# Fitting a minibinder to a TetR-type protein

A phenylalanine on a loop, flanked by helices bearing both greasy and charged side chains, marks the binding site on this target, an HTH tetR-type domain-containing protein from Tumebacillus. All structures and changes in binding described here are computed, not measured.

Target sequence: MLVEAKLDARIKRSRKLLRDALVSLIQEKGYDRLTVRDITERATVNRSTFYQHYRDKEDLLRQLVKEVLDELRSCFGETEPLPKDGDPAPAFVRMFEHFAQNGDFYRVMLSERGFPRFQFYLENVMRVAMQKRKDLLPPQGEWAVPFDFFLHYISSAHTGMVAWWLQGDMAYSPKYMATQLTRLIRSTAQALR

Starting binder, 63 residues: MTREERLERIKRRIREKAKKRGNISKSELEFLLIMGEIMFERYGGDDIDDDEFVESFFKEFEN

Backbone model:
Amino acid sequence: MLVEAKLDARIKRSRKLLRDALVSLIQEKGYDRLTVRDITERATVNRSTFYQHYRDKEDLLRQLVKEVLDELRSCFGETEPLPKDGDPAPAFVRMFEHFAQNGDFYRVMLSERGFPRFQFYLENVMRVAMQKRKDLLPPQGEWAVPFDFFLHYISSAHTGMVAWWLQGDMAYSPKYMATQLTRLIRSTAQALR
Amino acid sequence: MTREERLERIKRRIREKAKKRGNISKSELEFLLIMGEIMFERYGGDDIDDDEFVESFFKEFEN
């Protein structure tokens, strides 16, 4: 039990060092030219440590992407009471905290050295999440515009705000961002009734 | 037949369609294939065929 907990902590530290090294190296020289040696030198771990965790650099990238995106989706998995007026939706707070924790990853993914179309994936994740969180949206039956139009509008704007915030060194706290976006969603939805 | 074999067929079709759509960098293709694997694990049940899956997949990266 205690030995397993200490080994788990070492595993988590080594994985974090390797993942941070991968992200920084993609930004500096692009993914195609990276070697396992580049990654292990940047992470200050030996090659045997790398191969204890990953088969190759593609495996490292795949596991990193999967874990980060699974965390993003988990931000929207809970049923929650409606927030009080002025308070942010808790899911948005968790989402902005997630983006802040993974800021370098998302900056790289959205850049030309990563995968610029990733922006559309984020828009679709947001759209599906909002559709499942009807408690954050007014009743759908009597909207002044089609509901799908609203969802596309809000999800695109939200993703643009995230990108802008990340590029601006995250000058606002995650809670502040969540508060403003919750206000914008509510005000827009109310105006469209 | 196996889920792994089906995934490799899906990845091959994603690669083919991405190349037909125009110039794509090696890194963009690798990220696209990674995203394809992630989505296949989540949504690639027996109730969707390979062509339907690949079509849906590409729609996630278009607006």

Every mutation is in the binder. Each mutant is made from, and compared with, the running best, initially the starting binder.

## Around the target's Phe115 loop

Q: In your opinion, does F31L+F61W push affinity up or down?

A: Neither, by prediction, so neither mutation is kept. In binder helix 2, Phe31 touches target Leu61, Met109, Gly114 and Phe115, whereas leucine meets Phe115, Phe118 and Tyr121. In helix 3, the larger Trp61 keeps target Tyr121 but trades Phe115 and Arg117 for Asn124 and Val125. The binder shifts, apparently exchanging one hydrophobic fit for a comparable one.

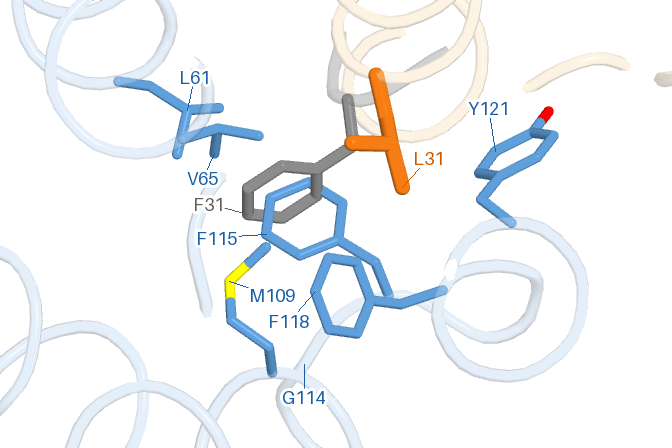
F31L near target Leu61, Phe115 and Tyr121, with the old side chain gray, the new one orange and target residues blue. These views use one predicted model apiece and draw its polar contacts as dashes; only those that persist from model to model count as bonds in the text.

Q: Is R21Q+F31Q neutral as far as binding goes?

A: No, it is predicted to be very detrimental and is dropped. Removing helix 1's Arg21 should ease repulsion from target Arg117, but Gln31 puts a polar amide where a ring lay against target Leu61, Met109 and Phe115. That is the likelier culprit, although the mutations are not separated and no reliable complex emerges.

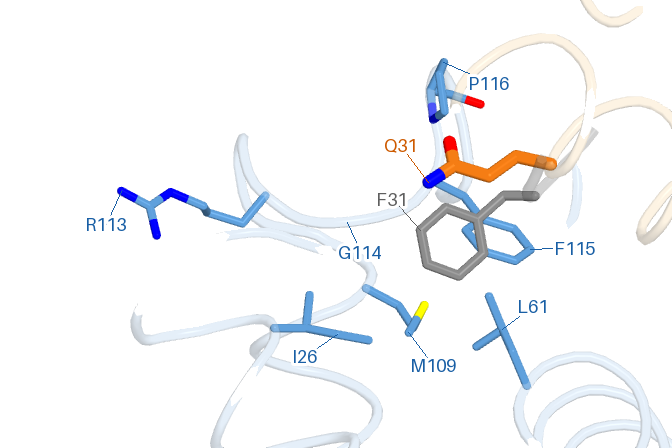
F31Q with target Leu61, Met109 and Phe115.

Q: My colleague thinks S27Y+E60N binds more poorly than the running best. Do you agree?

A: Yes, predicted binding is weaker, and the pair is discarded. Tyr27, in binder helix 2, reaches target Tyr31, Leu61 and Gly114 but lacks serine's backbone hydrogen bond to Asp32. In helix 3, the shorter Asn60 only grazes target Asn124, losing glutamate's hydrogen bonds. The binder shifts, and either loss could be responsible.

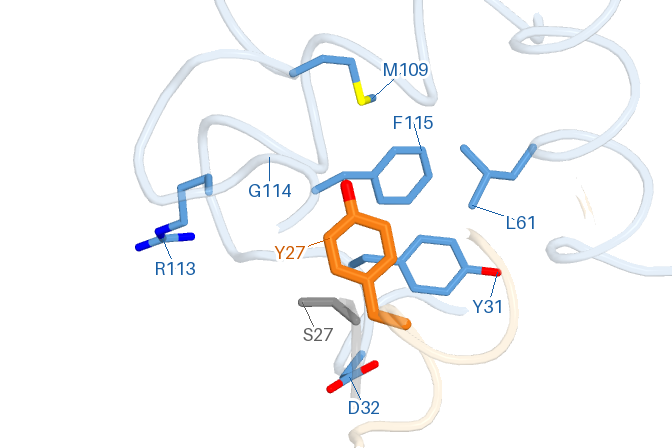
S27Y with target Tyr31, Asp32, Leu61 and Gly114.

Q: Does S27K compromise recognition of the target?

A: No, predicted recognition improves, and S27K joins the running best. Lysine gives up serine's contact with target Tyr31, lies against Asp32 and Phe115, and hydrogen-bonds to the Gly114 backbone. A long, positive side chain plausibly suits this spot between an acid and a loop. Elsewhere, binder Glu41 gains a salt bridge to target Arg62.

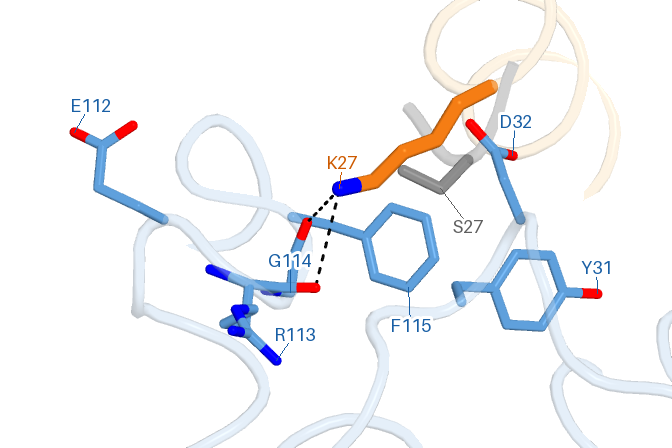
S27K with target Asp32, Gly114 and Phe115.

## Along binder helix 2

Q: Would G36A bind any differently from the running best?

A: Yes, far more weakly in the prediction, so glycine stays. Neither residue holds a contact with the target, yet the binder shifts, and its Glu37, Ile38 and Glu41 all lose interactions with target Arg62. Perhaps the added methyl disturbs the binder's own packing, even though alanine usually favors helices.

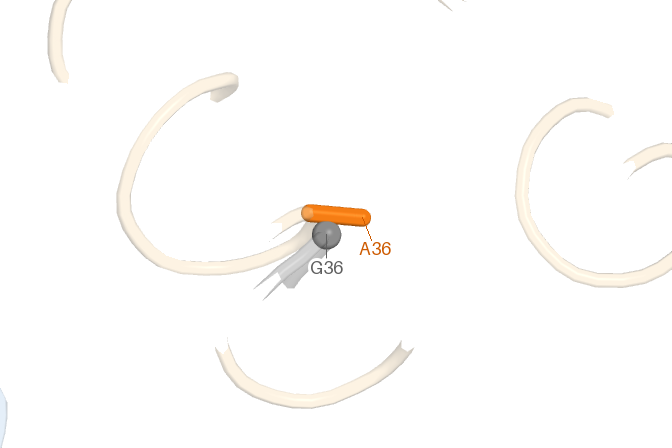
G36A, with no target residue close enough to draw.

Q: Which way does E28L+M35F+E62F move affinity?

A: Sharply down, by prediction, and nothing is kept. In the running best, Glu28 grazes target Arg117, Met35 rests on target Val65 and Tyr121, and helix 3's Glu62 forms a salt bridge to Arg117 and a hydrogen bond to Tyr121. The mutant cannot be placed with confidence. Removing acids near an arginine may hurt, as may forcing a rigid ring into flexible methionine's place.

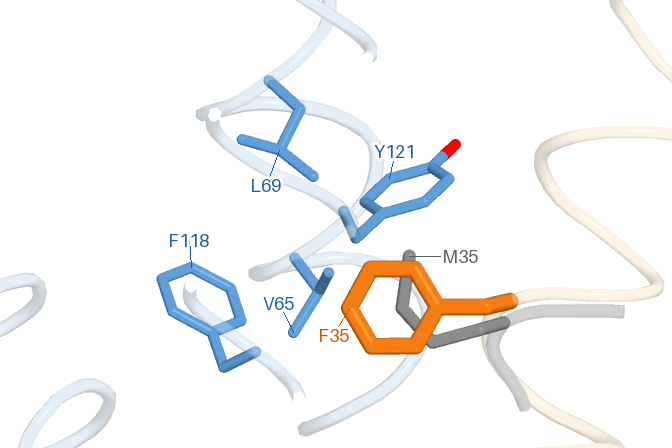
M35F with target Val65, Leu69, Phe118 and Tyr121.

Q: Is F31L alone a neutral change?

A: Yes, it is computed to be neutral, and Phe31 stays. Leucine loses target Met109 but retains Phe115, Phe118 and Tyr121. This patch seems to need hydrophobic bulk without insisting on an aromatic ring.

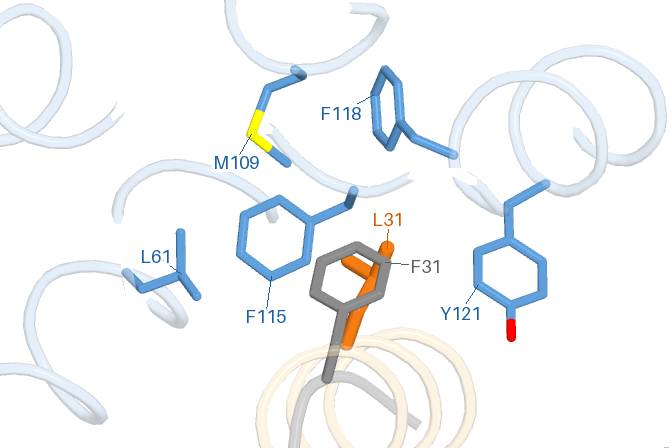
F31L with target Met109, Phe115, Phe118 and Tyr121.

Q: Is it true, as my colleague thinks, that E37H+R42M binds more poorly?

A: No, it is predicted to bind more strongly, and both mutations carry forward. His37 still touches target Arg62, though without glutamate's salt bridge. Binder Arg42 sat near the like charges of target Arg73 and Lys132, whereas neutral Met42 nestles among Lys66, Leu69, Asp70, Arg73 and Val125, with a backbone hydrogen bond to Arg73. Replacing repulsion with packing is a plausible explanation, but neither mutation is tested alone.

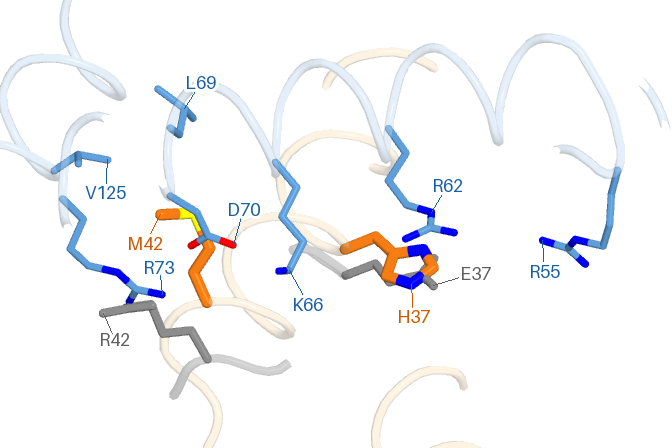
E37H+R42M with target Arg62, Leu69, Arg73 and Val125.

Q: Does G44A compromise recognition?

A: No, modelled recognition is unaffected, and the mutation is left out. This binder loop position, just past helix 2, makes no lasting target contact as either glycine or alanine.

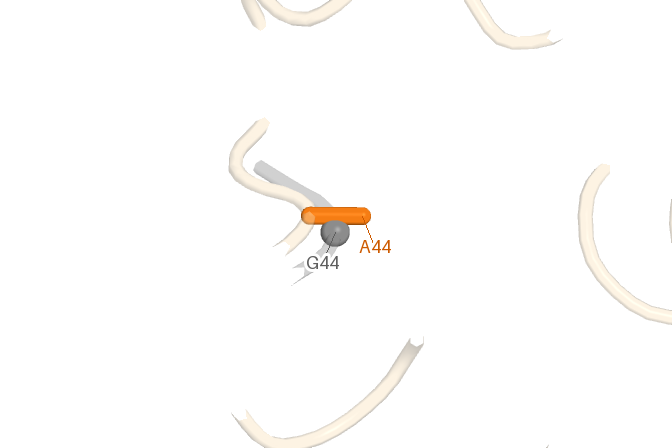
G44A, with no target residue near enough to show.

Q: Would M39F bind the target any differently?

A: Essentially no differently, by prediction, so the running best stands. Met39 touches target Tyr121, and phenylalanine adds Asn124 and Val125. Meanwhile binder Met35 loses target Phe118, and binder Met42 loses target Asp70, so gains and losses may cancel.

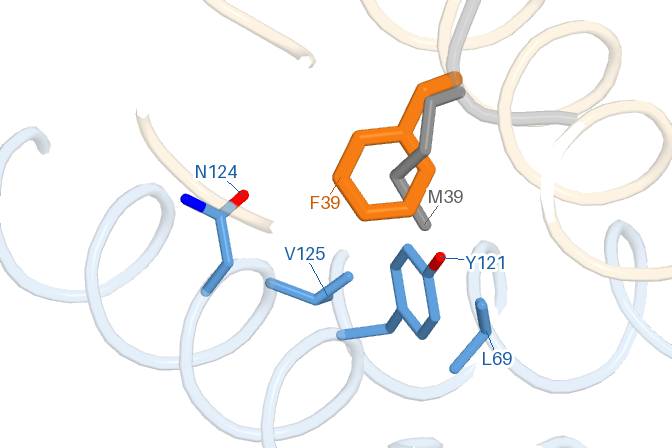
M39F with target Tyr121, Asn124 and Val125.

Q: Would you say K27I pushes affinity up or down?

A: Down, in the prediction, so Lys27 stays. Lysine, now touching only target Asp32, gives way to an isoleucine touching both Asp32 and Tyr31. The extra packing apparently cannot replace a positive charge beside that acid.

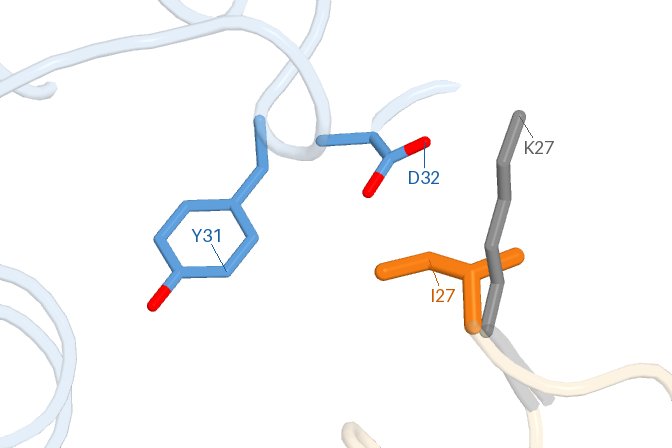
K27I with target Tyr31 and Asp32.

Q: Is H37W+Y43F neutral for binding?

A: No, it is predicted to be highly detrimental and is rejected. Trp37 touches target Arg62 as histidine did, while binder residue 43, stripped of its hydroxyl, leaves target Arg73 for Val125 and Val128. Tryptophan's bulk or the missing hydroxyl could matter, but the contacts do not explain so large a drop.

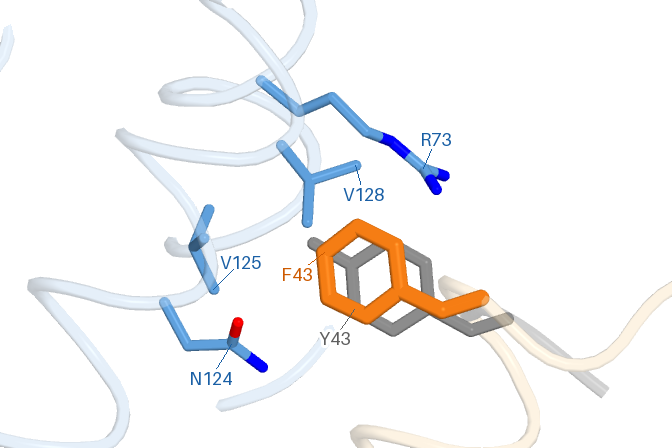
Y43F with target Arg73, Val125 and Val128.

## Binder helix 3 and the charged edges of the site

Q: My colleague expects D50P+E62M to bind more poorly than the running best. Does it?

A: No, computed binding is stronger, and both helix 3 mutations are kept. Position 50 has no steady target contact either way, and Met62 only brushes target Arg117, as Glu62 does at this stage. Binder Glu60 gains a hydrogen bond to target Asn124, but the mutated residues' own contacts offer no explanation.

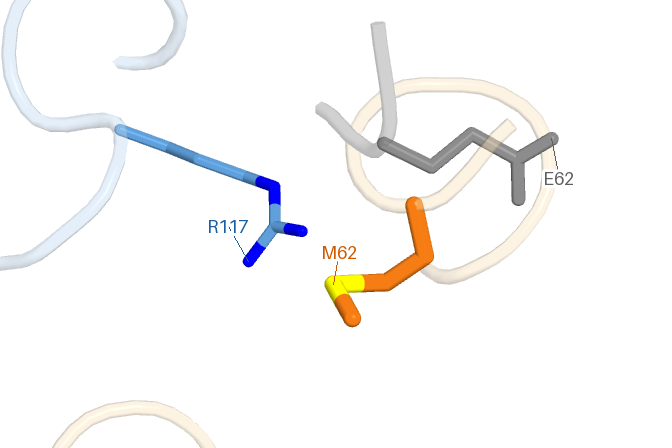
E62M with target Arg117.

Q: Does E30K+H37Q compromise recognition of the target?

A: No, predicted recognition is about the same, and the pair is not adopted. In helix 2, Glu30 lies near the like charges of target Asp32 and Glu58, whereas Lys30 forms a salt bridge to Asp32. Gln37 keeps histidine's contact with target Arg62. Either the bridge is worth little here or glutamine offsets it.

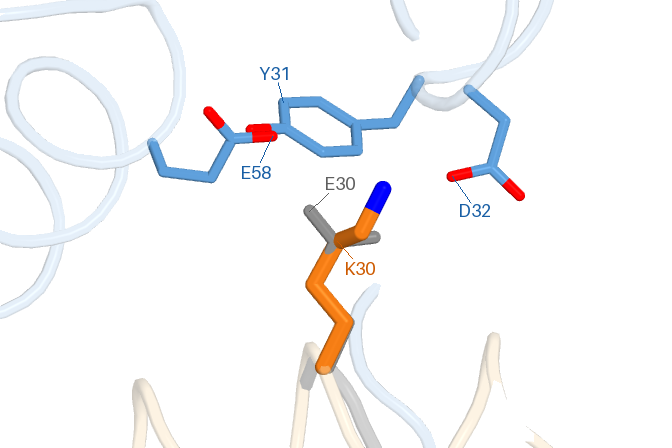
E30K with target Tyr31, Asp32 and Glu58.

Q: Would F57S+E60D bind any differently from the running best?

A: Yes, more weakly by prediction, so both helix 3 mutations are dropped. Phe57 rests on target Tyr121, but little Ser57 only skims Phe120. Asp60 touches target Phe120 and loses glutamate's hydrogen bond to Asn124 and salt bridge to Arg127. Both replacements may simply be too short.

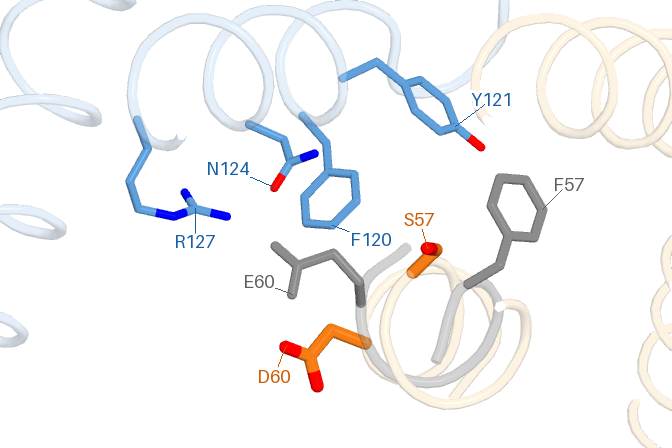
F57S+E60D with target Phe120, Tyr121, Asn124 and Arg127.

Q: In your view, does E30K+M39F+V54A send affinity up or down?

A: Up, by prediction, and all three are kept. Lys30 again turns repulsion into a salt bridge with target Asp32, and Phe39 adds target Val125 to its Tyr121 contact. Position 54, in helix 3, holds no target contact before or after. M39F alone and E30K with H37Q were neutral earlier, so the gain may reflect the combination, the changed background or an indirect effect of V54A.

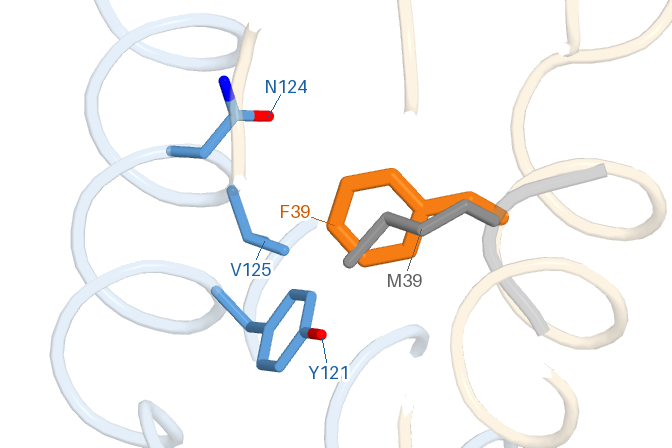
M39F with target Tyr121, Asn124 and Val125.

## The whole interface

The best design carries S27K+E30K+E37H+M39F+R42M+D50P+V54A+E62M. It is predicted to bind far better than the starting binder, with a confidently modelled interface.

Final sequence: MTREERLERIKRRIREKAKKRGNISKKELKFLLIMGHIFFEMYGGDDIDPDEFAESFFKEFMN

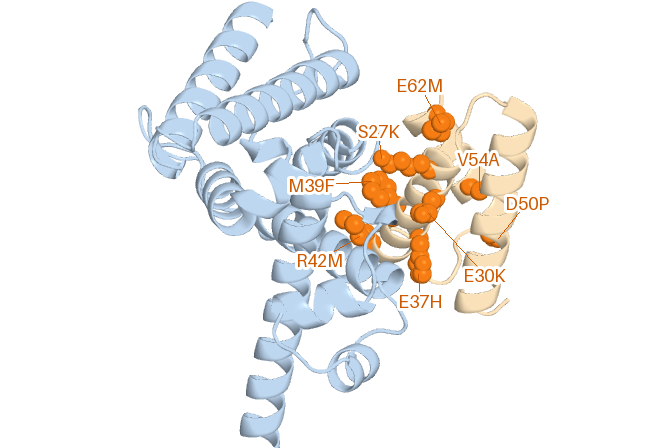
The final complex, with the target pale blue, the binder pale orange and side chains that differ from the start as orange spheres.

The predictions favor a hydrophobic binder face built from Phe31, Ile34, Met35, Ile38, Phe39, Phe57 and Phe61, covering target Val65, Phe115, Tyr121 and their neighbors. Leucine serves about as well at binder position 31. Around this face they favor matched charges: lysines at binder positions 27 and 30, toward target Asp32; binder Glu41 against target Arg62; and, together with His37, a neutral methionine at binder position 42 beside target Arg73. Glutamate at binder position 60 has the reach for target Asn124 and Arg127.

The predictions argue most directly against alanine at binder position 36 and isoleucine at 27. With less certainty, because these mutations came in groups, they also disfavor a polar residue at binder position 31, shorter side chains at 57 and 60, aromatic rings at 27, 35 and 62, tryptophan at 37, and loss of the Tyr43 hydroxyl.